# Side-chain swaps in a minibinder against GldH

The target is the gliding motility lipoprotein GldH from Porphyromonas sp.

Target sequence: MTFLSACQFLGSSATSWTMIEVDAQTFAQGKKISELILVEQGHRSYKIDLLVLHNNDTEQMSAKLDLAVESIQGKEIYHTTVPIVFAEKPGLWQKFGLVSHEVNVRLANPIYIDNPGLYRFSFAQSKAKGIQGITLIGFKLQE

Starting binder: SLDRMIEIIIANLLALGPDNPRARATAARGREVVRRGESPAAKRQMIRELLAMTEQVWQEKQAQ

A model of the two together, with the target as the first chain:
Amino acid sequence: MTFLSACQFLGSSATSWTMIEVDAQTFAQGKKISELILVEQGHRSYKIDLLVLHNNDTEQMSAKLDLAVESIQGKEIYHTTVPIVFAEKPGLWQKFGLVSHEVNVRLANPIYIDNPGLYRFSFAQSKAKGIQGITLIGFKLQE
Amino acid sequence: SLDRMIEIIIANLLALGPDNPRARATAARGREVVRRGESPAAKRQMIRELLAMTEQVWQEKQAQ
Repeated sequence: MTFLSACQFLGSSATSWTMIEVDAQTFAQGKKISELILVEQGHRSYKIDLLVLHNNDTEQMSAKLDLAVESIQGKEIYHTTVPIVFAEKPGLWQKFGLVSHEVNVRLANPIYIDNPGLYRFSFAQSKAKGIQGITLIGFKLQE
Repeated sequence: SLDRMIEIIIANLLALGPDNPRARATAARGREVVRRGESPAAKRQMIRELLAMTEQVWQEKQAQ
């Protein structure tokens, strides 16, 4: 679901951030989350930037996130596994302070989009181990 | 442009659910918004509605 929180976005422009609010419990249990993205310009490769927010329940030092992209015809056109390194420190939750921590990743492999149209970007945990405490996943396509 | 975005989304929505009556109705409203030259705010709202309908139709197809 594209949400118009503080940022205006839209899931409509390849150069804007798309932000997906994540239910940390169901995501940790393996639920896929996804968003429809309009790609206006075809015949292009796009780099992908990923933003992950997590809370203090995250105990892992690292995890792996699967990203898959489908066309409107249901064809998977891109799939990758993204290593995420958390920088957390449990001490933060002890002070009534910030409960949200940010990790930024540039994916190693760009995505090639041949045709303009709608694409579904889907994220899930990569293996059986749940990734605890994820509360938001954002991404941006960049030429 | 907002008009091009609306047109691309309509094409994808109708390709996904050509016989879905709600998809067809939403697409028709989107074509009218473009044809009448409605405000940018109205066009952005139409885009949101078109994407929501596309999501609904897509999920319905995957449940089959």

All structures and binding effects described here are predictions, and none has been measured.

## Round 1: Leu16Met

Leu16, in the binder's first helix, rests against target Ile72. With methionine there, predicted affinity is essentially unchanged, and the starting design remains the current lead. Met16 covers the same isoleucine, suggesting that either hydrophobic chain serves.

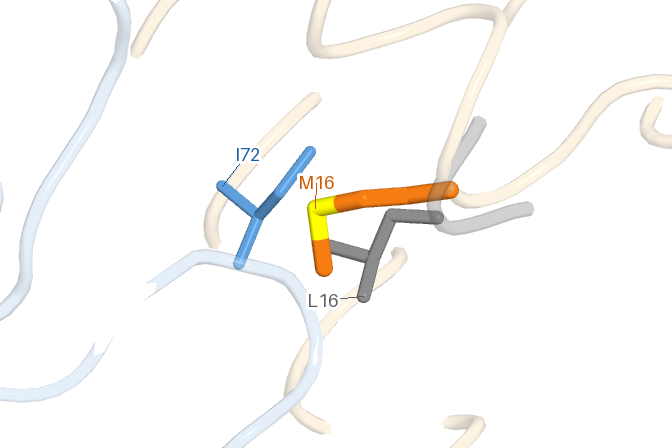
Leu16Met beside Ile72, with the old side chain gray, the new one orange and target residues blue. In every panel, a dashed line is a polar contact in that particular model; the discussion ignores those that don't recur across predictions.

## Round 2: Thr54Ile

In the binder's third helix, Thr54 contacts target Leu36 and Leu118. The predicted effect of isoleucine is negative. Ile54 lies against target Ile72 instead, while binder Leu16 loses Ile72 and Trp58 loses both Ile72 and Leu36. Although binder Ile9 picks up target Phe9, the added bulk seems to unsettle the packing.

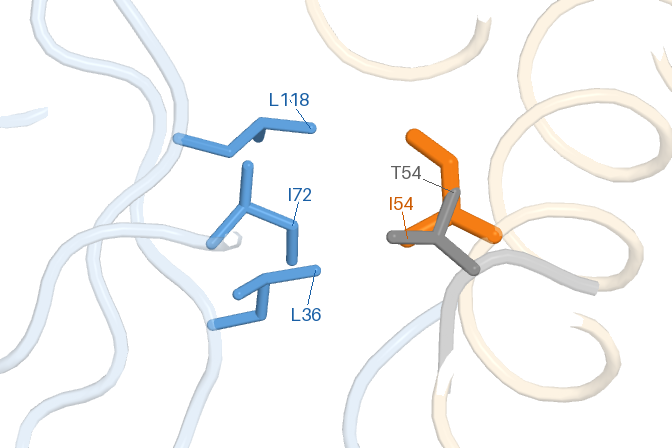
Thr54Ile with target Leu36, Ile72 and Leu118.

## Round 3: Leu16Lys

Lysine replaces the binder leucine that leans on target Ile72. Predicted affinity falls sharply. No reliable binding pose emerges, but since methionine is tolerated, putting a charge against this nonpolar spot is the likely problem.

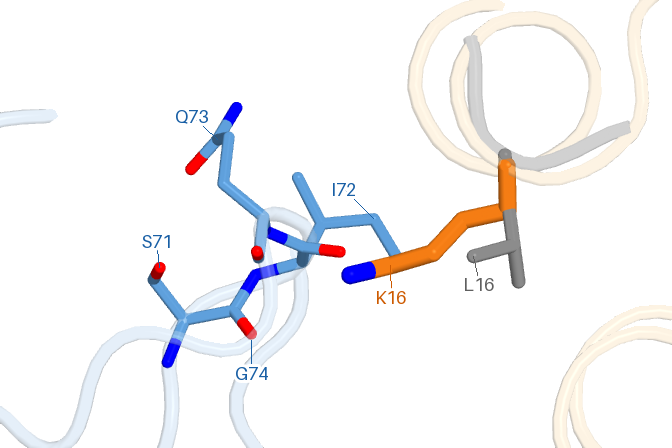
Leu16Lys laid onto the earlier design's pose, near target Ser71, Ile72, Gln73 and Gly74.

## Round 4: Met5Lys

Met5, in the first helix, lies across target Leu38 and Glu40. Lysine is predicted to boost binding, and the variant becomes the current lead. Lys5 keeps both partners. Its hydrocarbon stem may suit the leucine while its positive tip complements the glutamate, though no salt bridge appears.

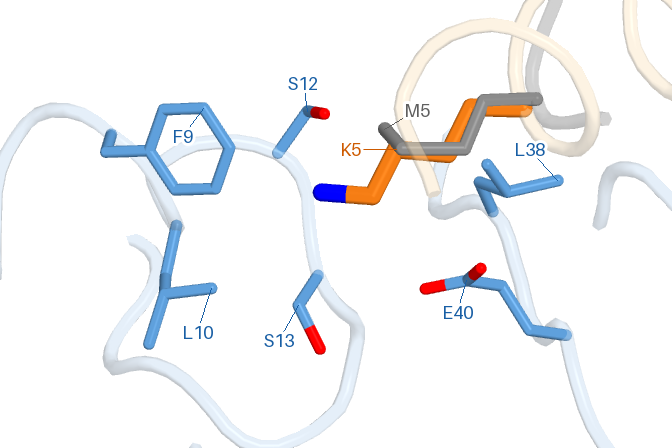
Met5Lys with nearby target residues, including Leu38 and Glu40.

## Round 5: Asn12Ser

Asn12, in the first helix, touches target Ile72, Gly117 and Leu118 and hydrogen-bonds to the Leu118 backbone. The serine variant ranks better and takes over as the current lead. Ser12 gives up Gly117 but retains the rest, hydrogen bond included, and binder Ile8 gains target Glu40. A smaller polar group probably lets the helix settle more comfortably.

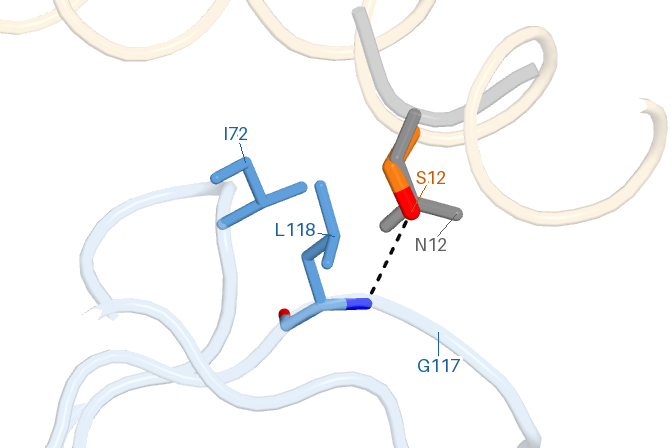
Asn12Ser with target Ile72, Gly117 and Leu118.

## Round 6: Lys5Arg

Arginine replaces binder Lys5, which contacts target Leu38 and Glu40. The predicted effect is neutral, so lysine stays. Arg5 keeps both contacts and forms a salt bridge with Glu40. The ion pair brings no evident advantage, perhaps because a long, positive chain already supplies what this spot needs.

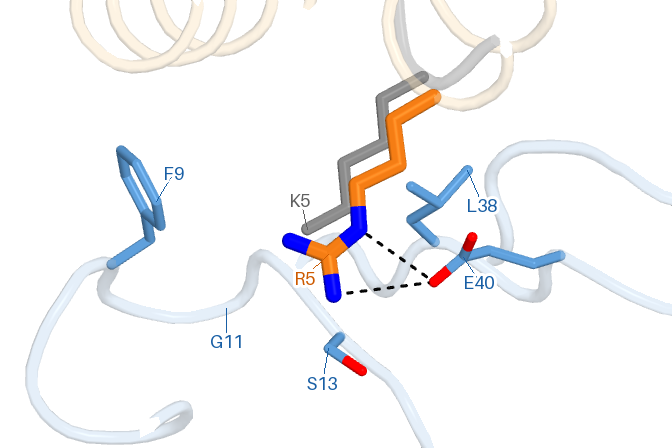
Lys5Arg with nearby target residues, including Leu38 and Glu40.

## Round 7: Ser12Phe

Binder Ser12 nestles against target Ile72 and Leu118, bonding to the latter's backbone. Phenylalanine is computed to be strongly unfavorable. The complex has no dependable pose. The ring cannot make serine's side-chain hydrogen bond and is probably too large for a site where serine already outranks asparagine.

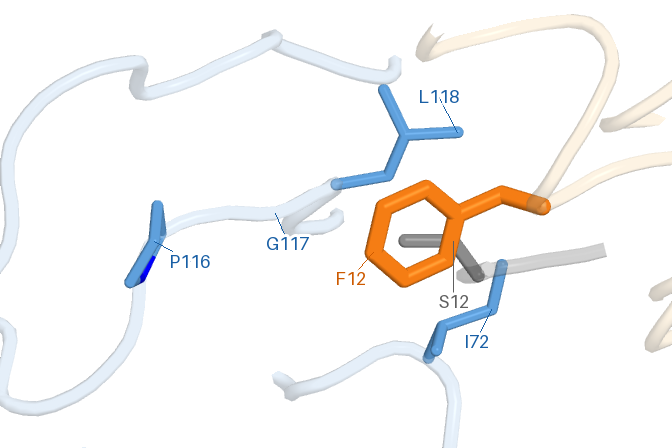
Ser12Phe with target Ile72, Pro116, Gly117 and Leu118.

## Round 8: Trp58Glu

In the current lead, Trp58 of the third helix lies against target Ile72 and Arg120. Glutamate leaves predicted affinity about level, and tryptophan is retained. Glu58 still reaches Ile72 and forms a salt bridge with Arg120, which may compensate for the missing ring. Elsewhere, binder Ser12 loses Ile72, Glu55 gains target Leu36, and the Ala15 backbone hydrogen-bonds to target Gln73.

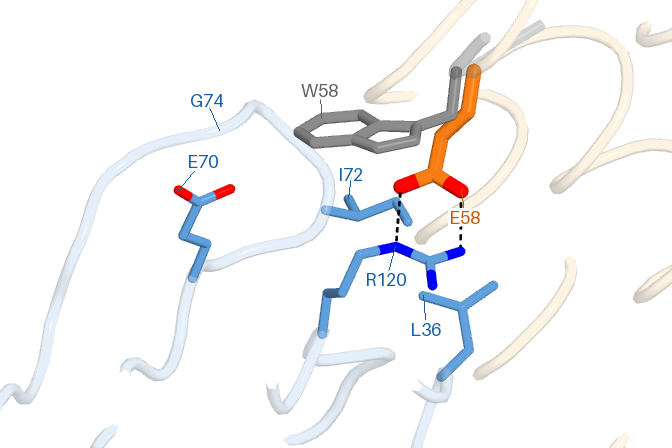
Trp58Glu among target Leu36, Glu70, Ile72 and Arg120.

## Round 9: Arg48Lys

Arg48, in the third helix, contacts target Leu10. The lysine variant ranks about the same and is not adopted. Lys48 only grazes target Phe9, suggesting that the Leu10 contact contributes little.

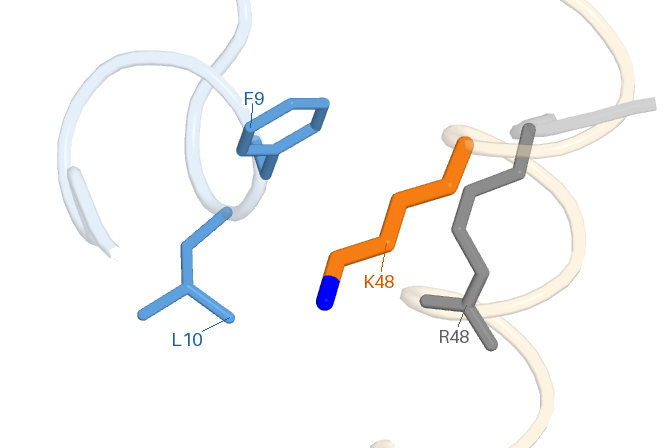
Arg48Lys near target Phe9 and Leu10.

## Round 10: Ala15Gly

Ala15, in the first helix, just brushes target Ile72 and Gln73. Glycine is predicted to diminish binding. Gly15 makes no lasting contact with the target. So light a touch hardly explains the loss alone, and glycine's tendency to destabilize helices may contribute.

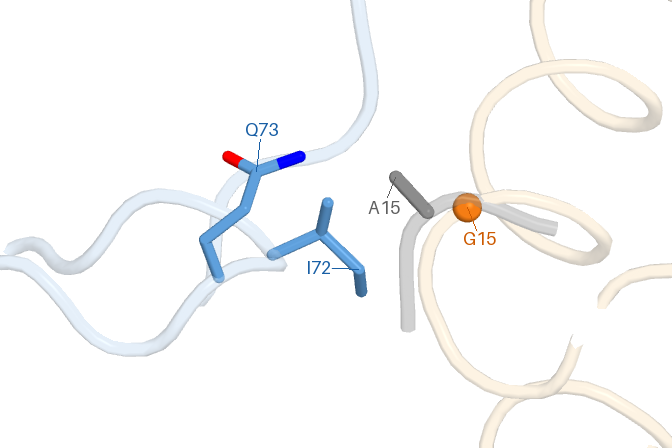
Ala15Gly near target Ile72 and Gln73.

## Round 11: Trp58Leu

Leucine takes the place of the binder tryptophan that spans target Ile72 and Arg120. The variant ranks far worse. Leu58 contacts target Leu36 instead of either partner, and binder Ser12 also loses Ile72. Hydrophobicity alone is apparently insufficient here.

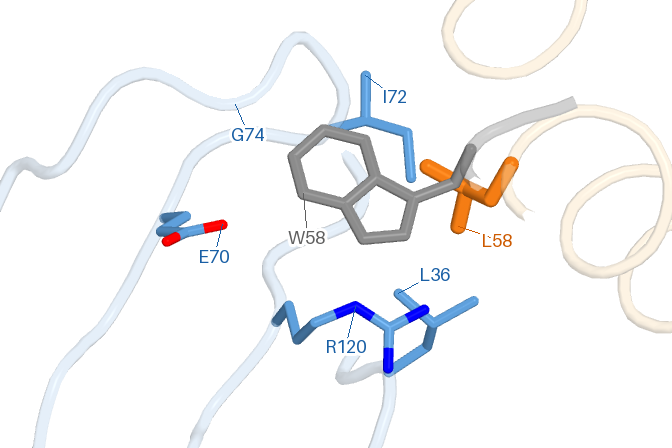
Trp58Leu among target Leu36, Glu70, Ile72 and Arg120.

## Round 12: Trp58Asp

This swap puts aspartate at binder position 58, where tryptophan meets target Ile72 and Arg120. Predicted affinity falls. Asp58 forms a salt bridge with Arg120 but misses Ile72, while binder Ile9 loses target Leu118 and Ala15 gains target Gln73. Being shorter than glutamate, aspartate probably cannot serve both of tryptophan's partners.

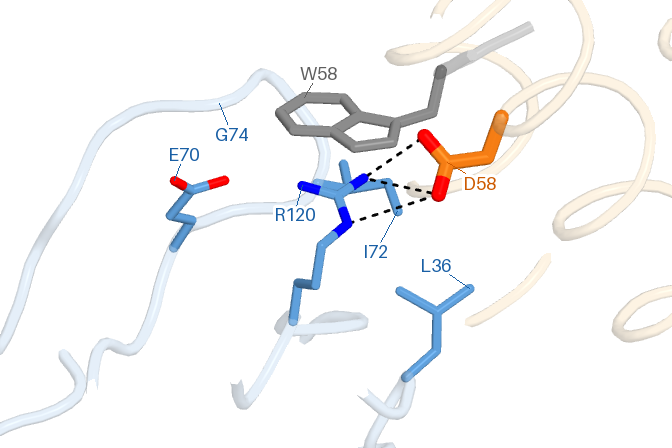
Trp58Asp among target Leu36, Glu70, Ile72 and Arg120.

## Round 13: Trp58Ser

Serine replaces binder Trp58, removing the ring that covers target Ile72 and Arg120. The change is computed to be unfavorable. Ser58 hydrogen-bonds to Arg120 but does not reach Ile72, so the polar link seems to repay only part of the lost packing.

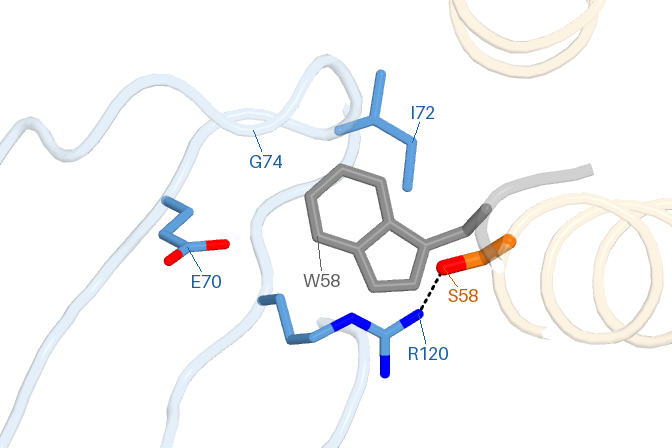
Trp58Ser near target Glu70, Ile72 and Arg120.

## Round 14: Arg44Glu

Arg44, in the third helix, has no persistent target contact in the current lead. Reversing its charge makes little predicted difference, and arginine stays. Glu44 is equally unengaged, which likely explains the tolerance.

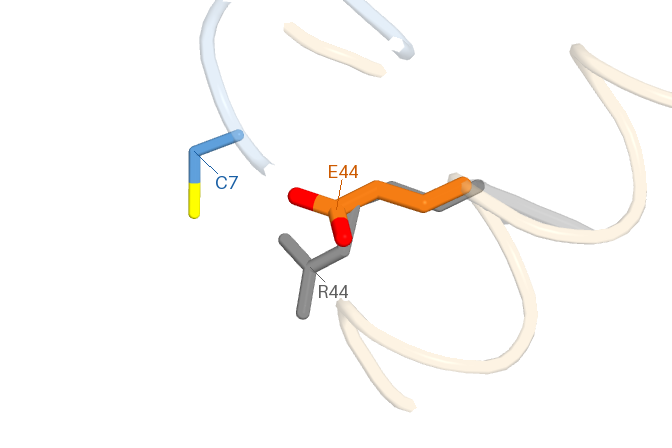
Arg44Glu with target Cys7.

## Round 15: Glu55Thr

Glu55, in the third helix, forms a salt bridge with target Arg120. For threonine, the predicted effect is negative. Thr55 merely skims target Leu36, and the likely cost is the ion pair, which a short, neutral chain cannot supply.

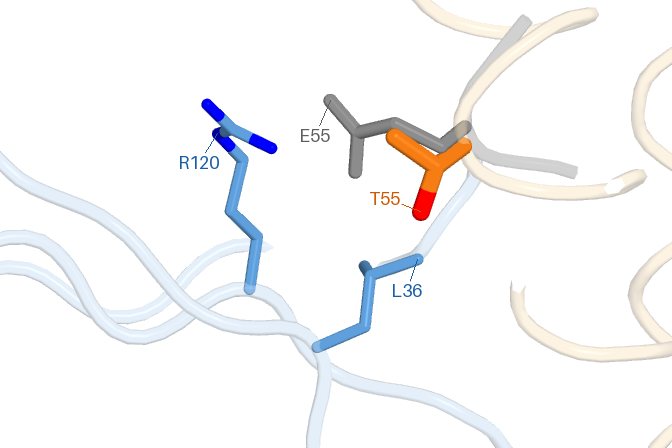
Glu55Thr with target Leu36 and Arg120.

## Round 16: Trp58Arg

Binder Trp58, the neighbor of target Ile72 and Arg120, becomes arginine. This is predicted to diminish binding greatly. Arg58 loses Ile72 and lies against Arg120, bringing like charges together. Repulsion probably compounds the lost packing.

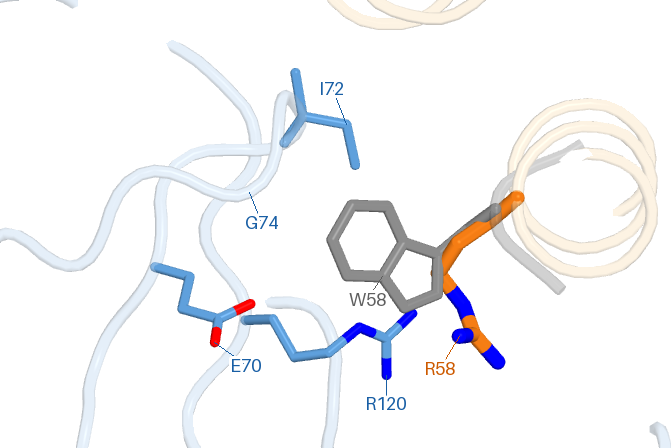
Trp58Arg near target Glu70, Ile72 and Arg120.

## Round 17: Trp58Asn

Asparagine stands in for binder Trp58 at its site by target Ile72 and Arg120. Predicted affinity drops steeply. Asn58 scarcely reaches Arg120 and misses Ile72, though binder Glu55 gains target Leu36. Lacking both aspartate's salt bridge and serine's hydrogen bond, it appears to offer little in exchange for the ring.

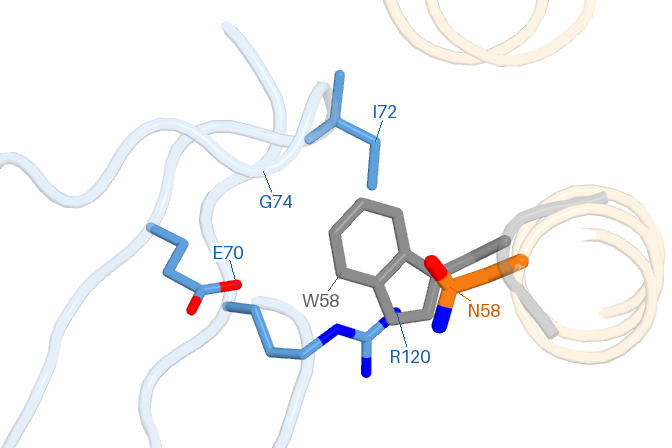
Trp58Asn near target Glu70, Ile72 and Arg120.

## Round 18: Ile8Leu

Ile8, in the first helix, contacts target Leu38, Glu40, Pro116 and Gly117. Leucine is computed to be favorable, making this variant the current lead. Leu8 lets go of Gly117 and keeps the others. The contacts do not explain the gain, though leucine's different branching or greater helix propensity might.

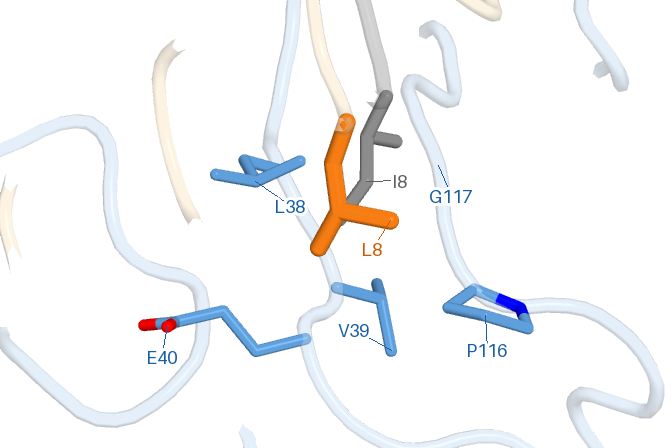
Ile8Leu with target Leu38, Val39, Glu40, Pro116 and Gly117.

## The final design

The best design carries Met5Lys + Asn12Ser + Ile8Leu. It ranks far better than the start, and its interface is predicted with confidence.

Final binder: SLDRKIELIIASLLALGPDNPRARATAARGREVVRRGESPAAKRQMIRELLAMTEQVWQEKQAQ

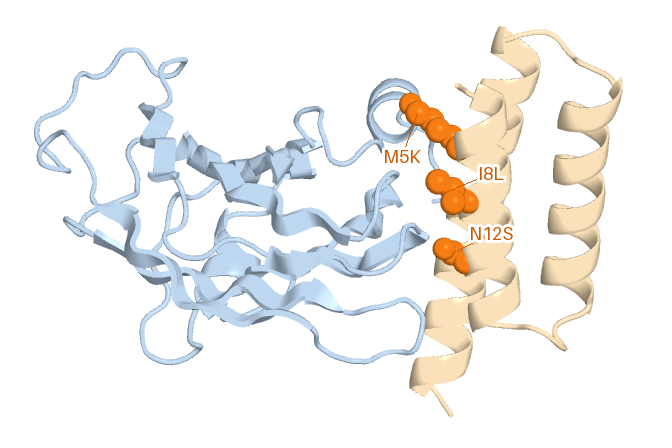
The final complex, with the target pale blue, the binder pale orange and side chains that differ from the start as orange spheres.

## What GldH wants from a binder

The predictions favor a binder that covers target Leu36, Leu38, Ile72 and Leu118 while complementing the charges of Glu40 and Arg120.

On the binder's first helix, they favor lysine or arginine at position 5, leucine over isoleucine at 8, and a small hydrogen-bonding serine at 12. Alanine suits position 15, and leucine or methionine suits 16. Arg4, bonded to the target Glu40 backbone, and Ile9, against target Leu38 and Leu118, also belong to the modelled interface but are not varied.

On the third helix, they favor threonine at 54, glutamate at 55, and tryptophan or glutamate at 58, both of which reach target Ile72 and Arg120. Binder Leu51, also unvaried, contacts target Leu118. Positions 44 and 48 tolerate the swaps tried, although their arginines touch target Leu10 and Phe9, respectively, in the final model.

The predictions disfavor a bulky ring at binder position 12, glycine at 15, lysine at 16, isoleucine at 54 and loss of the acid at 55. At 58, they disfavor a positive charge or a chain that fails to span both target partners, even one that forms a salt bridge.